The target is a Cupriavidus protein of the EscE/YscE/SsaE family, co-chaperones for the needle protein of type III secretion systems. Its site is an almost entirely helical surface that mixes nonpolar and charged side chains, and a 91-residue minibinder meets it with two helices and their connecting loop.

Target sequence: MEPTSSNTPPPALYGTEIECRLAEDSDGALRKQLRAELARARRSIDAQLRAPQTPEAFVRLTAMRELCLAGTRTVDKVWRRLAAQRA

Starting binder, the first parent sequence: MSESKKKIITKIAVVVGEATLILSELVDIDDPEVDKAIELLQKIFKIIDEVEDDENGEISEEELKKMLAKAEKLKAELEKVKKEILERAAQ

Modelled complex:
Amino acid sequence: MEPTSSNTPPPALYGTEIECRLAEDSDGALRKQLRAELARARRSIDAQLRAPQTPEAFVRLTAMRELCLAGTRTVDKVWRRLAAQRA
Amino acid sequence: MSESKKKIITKIAVVVGEATLILSELVDIDDPEVDKAIELLQKIFKIIDEVEDDENGEISEEELKKMLAKAEKLKAELEKVKKEILERAAQ
């Protein structure tokens, strides 16, 4: 008896998958979803910063906050580049 | 700017966006290895910043391909670090 073959795991989200979704995102729904995820992360960081933190945790949280802001800017720029390609 | 350059720049930006989503998985984890993930993210964002600072399109297509490969390598390293952090947090 042959063992049951395992299914190939579904492909992880790769750059091509997100790129395709952003290229087809004429209404900006995916852009807004990604921005919302980053905004939620930033709010969690802000909530954590309201409590006392060790110096190491403060530096970590601050760096993560800055990266969330940079990521939001990047999502907006990608969407604009793809929109310009459609025009 | 040429269509091939635009494609490469878009791919770099997508790699950066994907890397940023990894950050959202780590924000609530108190693990010193998160510092390594932050360093990798900072290097990835530096690449896209350099691309965006090139207002005159002076970066060659060949150099853009190297920057894309570097961003992809850094993202792969970041994914490995994320996996280790999440596995440790689950113990």
């Amino acid at each position: 008896m042959e063992p049951t073959s395992s299914n190939t795991p579904p492909p992880a989200l790769y750059g091509t998958e997100i790129e395709c979704r952003l290229a087809e995102d004429s209404d900006g729904a995916l852009r807004k979803q990604l921005r919302a995820e980053l905004a939620r992360a930033r709010r969690s960081i802000d909530a954590q910063l309201r409590a006392p933190q060790t110096p190491e945790a403060f530096v970590r949280l601050t760096a993560m906050r800055e990266l969330c802001l940079a990521g939001t800017r990047t999502v907006d720029k990608v969407w604009r580049r793809l929109a310009a390609q459609r025009a | 700017m040429s269509e091939s350059k635009k494609k490469i720049i878009t791919k770099i930006a997508v790699v950066v966006g994907e890397a940023t989503l990894i950050l959202s998985e780590l924000v609530d984890i108190d693990d010193p290895e998160v510092d390594k993930a932050i360093e990798l993210l900072q290097k990835i964002f530096k690449i896209i910043d350099e691309v965006e600072d090139d207002e005159n399109g002076e970066i060659s297509e060949e150099e853009l391909k190297k920057m894309l490969a570097k961003a992809e390598k850094l993202k792969a390293e970041l994914e490995k670090v994320k996996k280790e952090i999440l596995e440790r947090a689950a113990q």

All structures and binding outcomes here are computer predictions, not measurements.

What happens with threonine in place of Val16, leucine in place of Glu18 and glutamate in place of Ile38? The original binder residues touch, respectively, target Thr74; Tyr14, Gly15 and Ile18; and Arg60, Ala63 and Met64. Predicted affinity is lower. Thr16 keeps its partner, but Leu18 moves to target Glu19 and Glu38 to target Leu67. Losing a hydrogen bond to the target's Gly15 backbone, or charging a nonpolar contact, could be responsible.

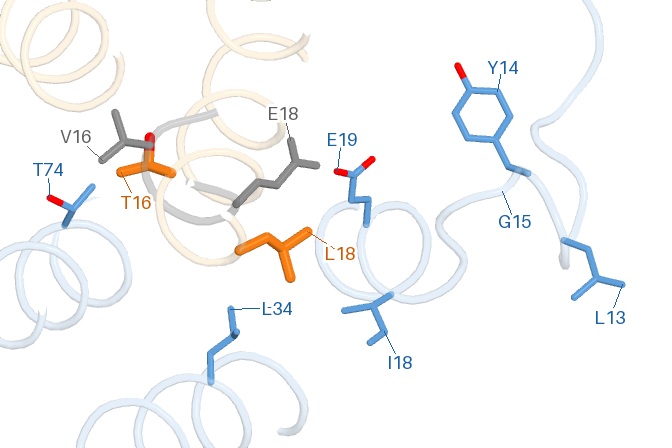
Leucine in place of Glu18 and threonine in place of Val16, old side chains gray and new orange, with target Gly15, Ile18, Glu19 and Thr74 in blue. Here and below, any dashes link polar atoms that lie close in one sampled model; the text counts only contacts that most of the models share.

What about serine in place of Ala13, which rests against target Val78? This mutant is predicted to bind far more tightly and becomes the parent sequence. Ser13 hydrogen-bonds to target Arg81, and binder Val14 takes up the Val78 contact. A small polar group probably suits the arginine's surroundings, though repacking nearby may contribute.

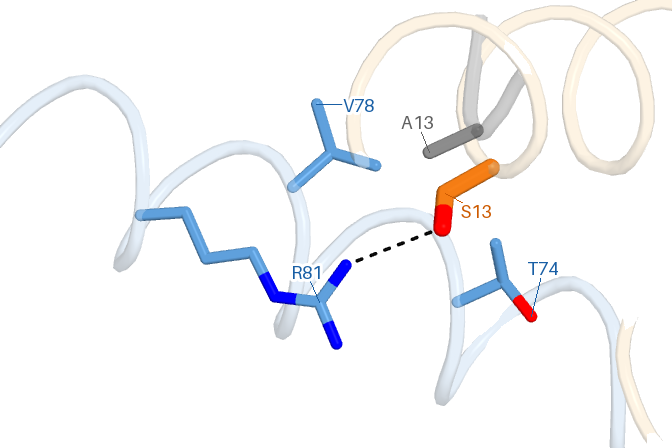
Serine in place of Ala13, with target Val78 and Arg81.

Does threonine in place of Ser24, which grazes target Leu38 and Ala41, make a difference? Predicted affinity is about the same, and the parent sequence stays. Thr24 packs against both and hydrogen-bonds to target Glu37, so added contacts need not bring a gain.

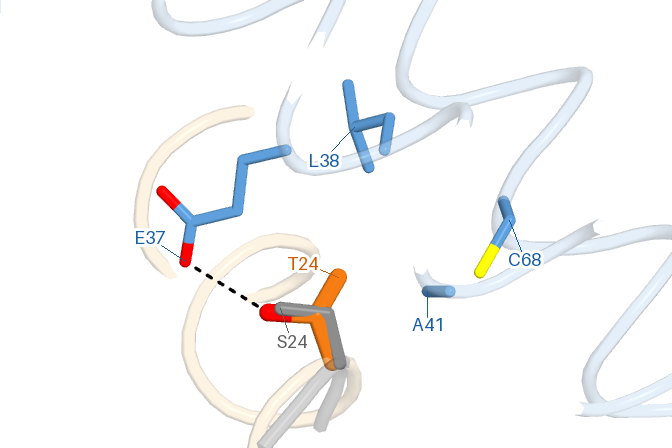
Threonine in place of Ser24, with target Glu37, Leu38 and Ala41.

What if threonine in place of Ser24 comes with phenylalanine in place of Ile9 and leucine in place of Ile48? Ile9 only brushes target Arg81, and Ile48 has no lasting partner. The combination is computed to be favorable, and all three edits carry forward. Phe9 lies against target Arg81, Leu48 skims target Thr74, and Thr24 repeats its contacts and adds a backbone hydrogen bond to target Arg40. An aromatic ring beside arginine is a plausible help, but no mutant isolates it.

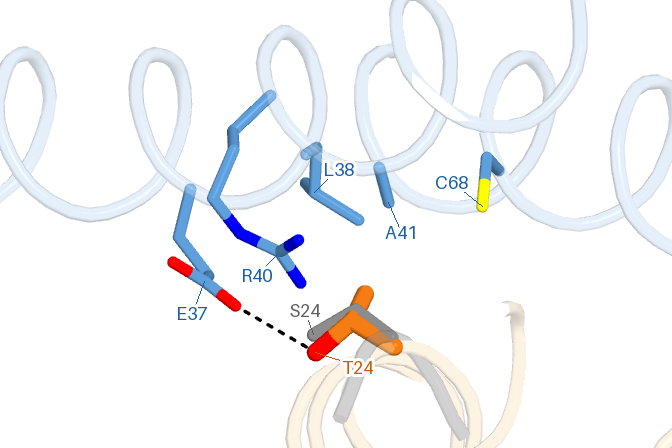
Threonine in place of Ser24, with target Glu37, Leu38, Arg40 and Ala41.

How does the first helix take tryptophan in place of Ser13, methionine in place of Glu18 and isoleucine in place of Thr20? On the target, the serine bonds to Arg81, the glutamate touches Ile18, and the threonine meets Leu38 and Gly71. Predicted binding hardly changes, and the edits are dropped. The binder shifts, setting Trp13 against target Leu22, Leu34, Val75 and Val78, Met18 against target Glu19, and Ile20 against target Leu38. New nonpolar packing may offset lost polar bonds.

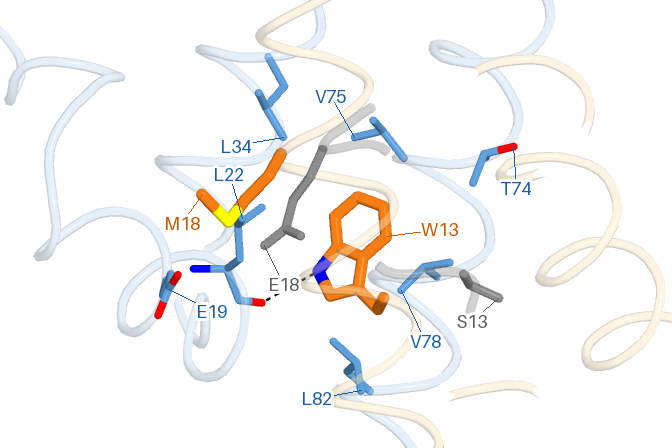
Tryptophan in place of Ser13 and methionine in place of Glu18, with target Glu19, Leu22 and Val78.

In the loop, what follows from asparagine in place of Asp28, which forms a salt bridge with target Arg40 and hydrogen bonds with target Ser44 and Gln48? The edit is computed to be neutral and is not kept. Asn28 retains the hydrogen bonds, suggesting that the charge is dispensable.

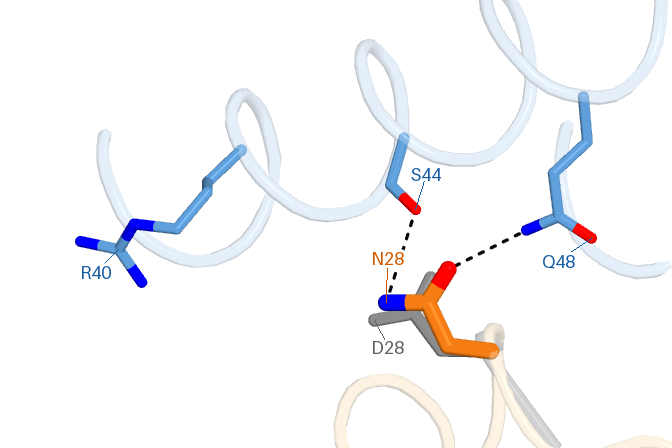
Asparagine in place of Asp28, with target Arg40, Ser44 and Gln48.

What of serine in place of Phe9, phenylalanine in place of Val14 and histidine in place of Asp28? Besides those loop bonds, the old residues supply Phe9's contact with target Arg81 and Val14's with target Glu19 and Val78. Predicted affinity is much lower. Ser9 and His28 make only glancing contact, while Phe14 reaches additionally to target Ile18, Leu22 and Leu82. Binder Ser13 loses its hydrogen bond, so the bulky newcomer may be unsettling the helix, though the causes cannot be separated.

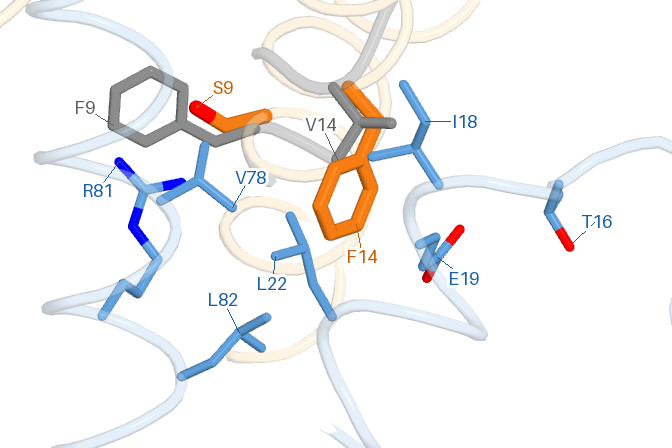
Phenylalanine in place of Val14 and serine in place of Phe9, with target Glu19, Leu22, Val78 and Arg81.

On the second helix, how does isoleucine fare in place of Val34, which leans on target Arg60? Predicted affinity holds steady, and valine stays. Ile34 touches the same arginine, its extra carbon apparently finding nothing new.

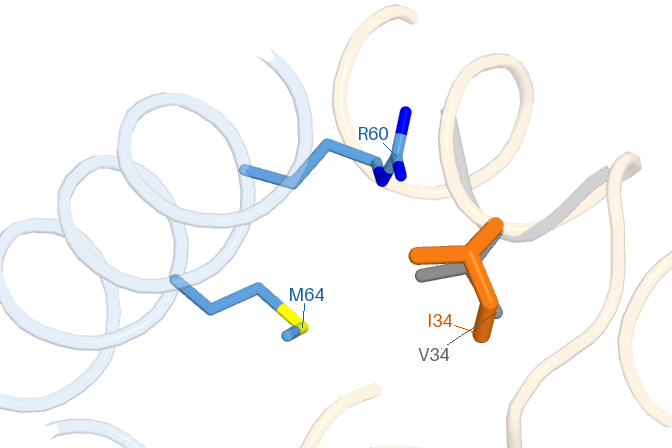
Isoleucine in place of Val34, with target Arg60 and Met64.

And glycine in place of Glu52, the salt-bridge partner of target Lys77? The mutant is predicted to bind about as tightly and is set aside. Gly52 makes little contact, and the binder repositions, its Ser13 leaving target Arg81 for Trp79 and its Phe9 reaching target Val78. Such contacts may compensate for those lost.

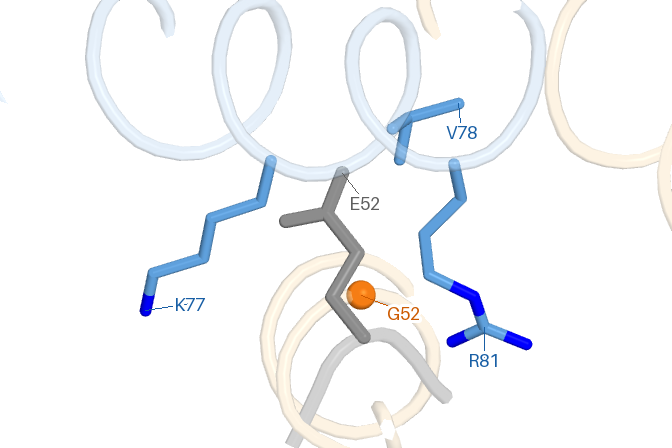
Glycine in place of Glu52, the old binder overlaid on the new pose, with target Lys77, Val78 and Arg81.

What comes of glutamate in place of Val14, isoleucine in place of Val16 and methionine in place of Asp28? Val14 touches target Glu19 and Val78, Val16 touches target Thr74, and Asp28 makes its polar loop bonds. The set is computed to be strongly unfavorable. In a shifted pose, Glu14 pairs with target Arg21, Ile16 spans target Thr74, Val75 and Val78, and Met28 rests on target Gln48. Repulsion between Glu14 and target Glu19 is one possible cause.

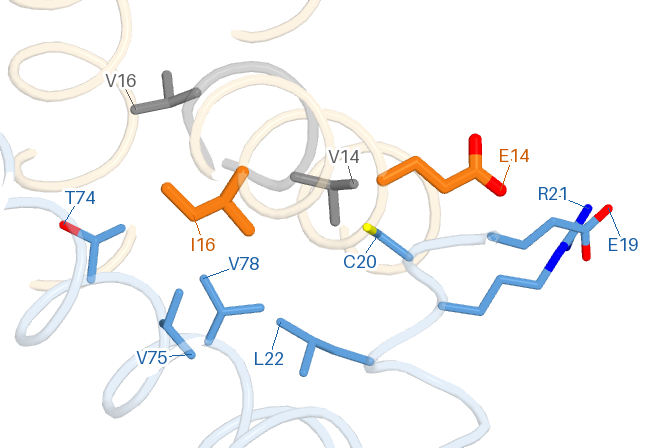
Isoleucine in place of Val16 and glutamate in place of Val14, with target Glu19, Arg21, Thr74 and Val78.

Which way does binding go with valine in place of Lys11, tyrosine in place of Asp30 and arginine in place of Phe45? Lys11 forms a salt bridge with target Glu19, Asp30 grazes target Arg60, and Phe45 covers target Leu67 and Ala70. This mutant is predicted to bind more weakly. Val11 and Tyr30 scarcely reach the target, while Arg45 keeps the ring's partners and hydrogen-bonds to target Thr74. A charge on that nonpolar patch may be costly, as may the missing bond to Glu19.

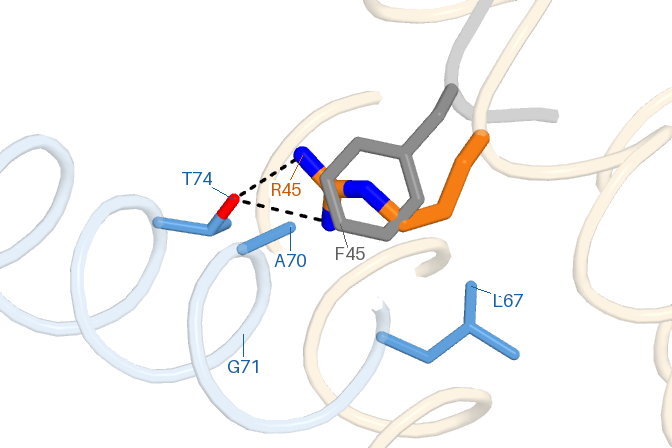
Arginine in place of Phe45, with target Leu67, Ala70 and Thr74.

How about phenylalanine in place of Gln42, which also lies against target Leu67? Predicted affinity is lower. The ring adds target Ala63, while binder Asp28 loses its salt bridge. Since asparagine gives up that bridge harmlessly, the contacts leave this result unexplained.

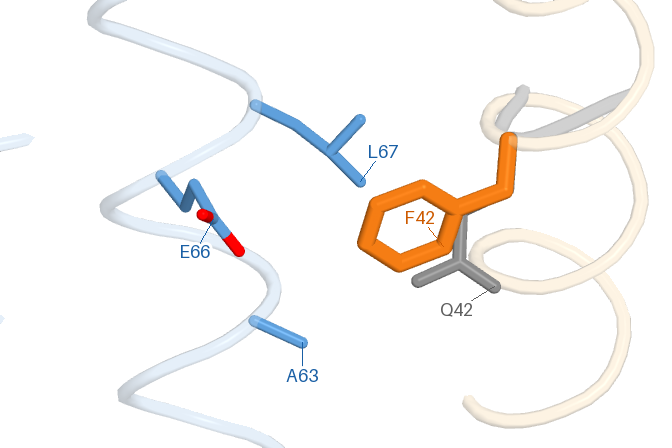
Phenylalanine in place of Gln42, with target Ala63, Glu66 and Leu67.

What does tyrosine do in place of Phe45, over target Leu67 and Ala70? Computed binding is essentially unchanged, so phenylalanine remains. Tyr45 preserves the packing and hydrogen-bonds to the backbone of target Gly71, which suggests that the ring matters more than the hydroxyl.

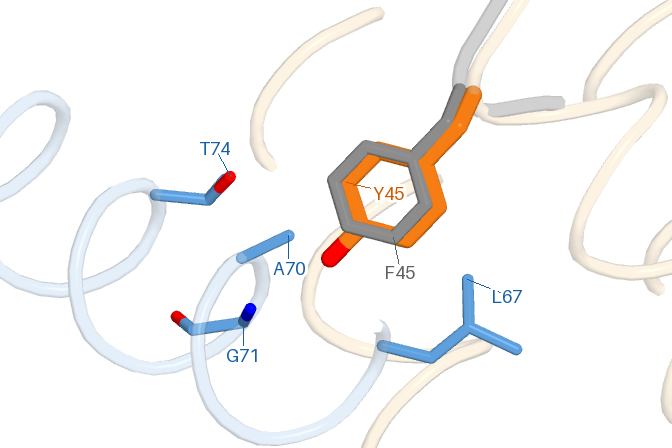
Tyrosine in place of Phe45, with target Leu67, Ala70 and Gly71.

What if the charge facing target Arg40, Ser44 and Gln48 is reversed, with lysine in place of Asp28? Predicted affinity stays level, and the parent sequence stands. Lys28 only brushes the serine and glutamine, so even those hydrogen bonds seem expendable, perhaps offset by new packing from the second helix.

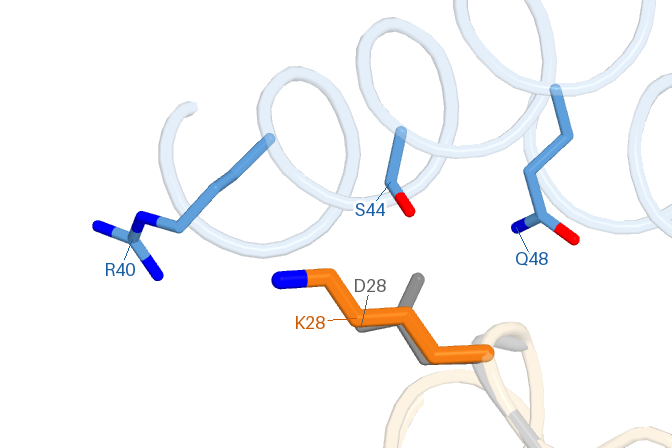
Lysine in place of Asp28, with target Arg40, Ser44 and Gln48.

How does leucine serve in place of Thr20, which meets target Leu38 and Gly71? The edit is computed to be unfavorable. Leu20 now faces target Leu67, Ala70 and Gly71, while binder Phe45 loses target Leu67 and binder Val16 loses target Thr74. Leucine probably intrudes on its neighbors, whereas the earlier isoleucine, beta-branched like threonine, stays with target Leu38.

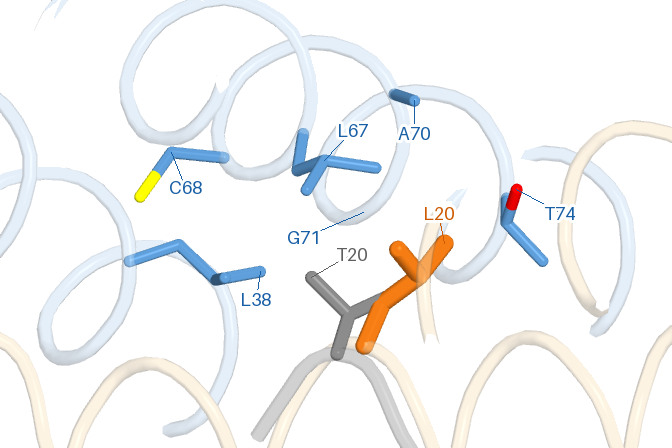
Leucine in place of Thr20, with target Leu38, Leu67, Ala70 and Gly71.

What results from tyrosine in place of Phe9, leucine in place of Asp31 and leucine in place of Ile38? Phe9 lies on target Arg81, Asp31 skims target Arg60, and Ile38 sits against target Arg60 and Met64. The mutant is predicted to bind far more weakly. Tyr9 adds a hydrogen bond to its arginine, Leu31 has no stable partner, and Leu38 of the binder keeps the same neighbors. These modest differences do not explain so large a drop.

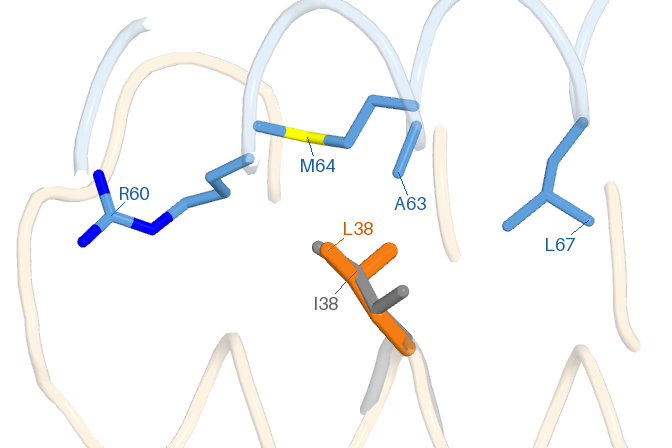
Leucine in place of Ile38, with target Arg60 and Met64.

What about isoleucine in place of Gly17, which makes only faint contact with target Thr74? Predicted affinity is higher, and the edit joins the parent sequence. Ile17 nestles against target Thr74, Val75 and Val78, probably filling a largely nonpolar space that glycine leaves empty. Replacing glycine may also steady the helix.

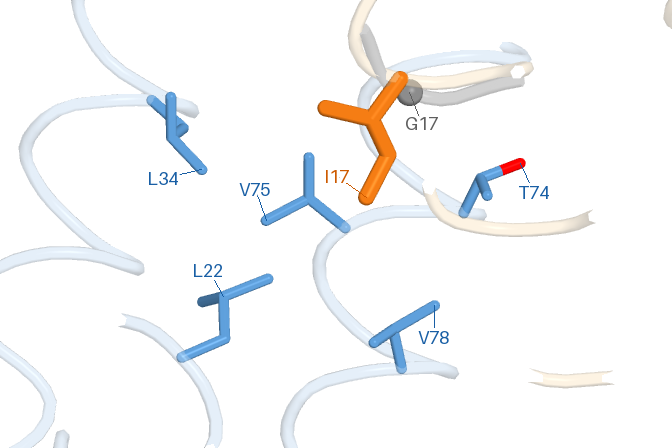
Isoleucine in place of Gly17, with target Thr74, Val75 and Val78.

Does anything change with serine in place of Lys11, the salt-bridge partner of target Glu19? Predicted binding is much the same, and lysine stays. Ser11 hydrogen-bonds to that glutamate, so a neutral polar partner appears sufficient.

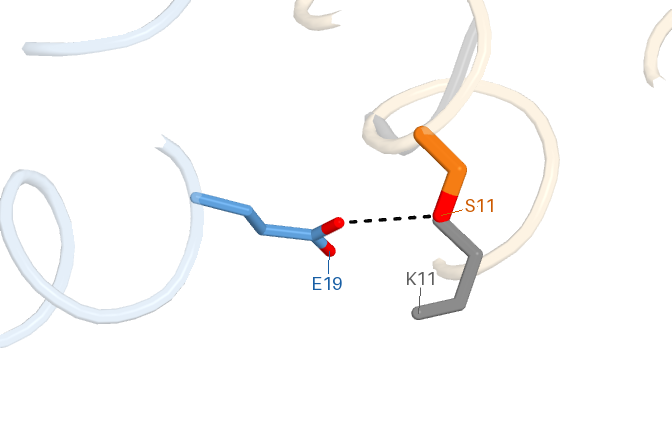
Serine in place of Lys11, with target Glu19.

The best design overall carries Phe9, Ser13, Ile17, Thr24 and Leu48. Its interface is modelled with confidence, and it is predicted to bind far more tightly than the start.

Final sequence: MSESKKKIFTKISVVVIEATLILTELVDIDDPEVDKAIELLQKIFKILDEVEDDENGEISEEELKKMLAKAEKLKAELEKVKKEILERAAQ

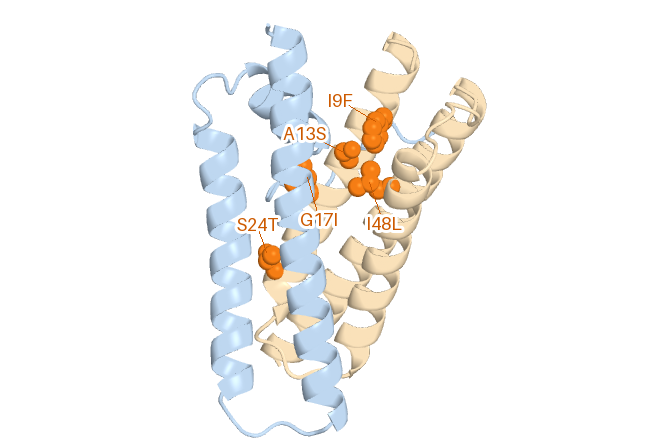
The final complex, target pale blue and binder pale orange, with side chains that differ from the start as orange spheres.

On the binder's first helix, the predictions favor serine at 13 beside target Arg81 and a branched nonpolar residue at 17 against target Thr74, Val75 and Val78, each supported by a single edit. Phe9, Thr24 and the second helix's Leu48 are favored only as a group. Compact side chains appear to suit binder positions 14 and 20, and a polar one suits 11. On the second helix, the predictions favor keeping an aromatic ring at 45 and glutamine at 42 over target Leu67, and probably isoleucine at 38 against target Arg60 and Met64. Binder positions 28, 34 and 52 tolerate the single edits tried.

Leucine at 20 and phenylalanine at 42 are the clearest things to avoid, each lowering predicted affinity alone. Bulk or negative charge at 14, and charge at 38 or 45, are also suspect, though they appear only alongside other edits.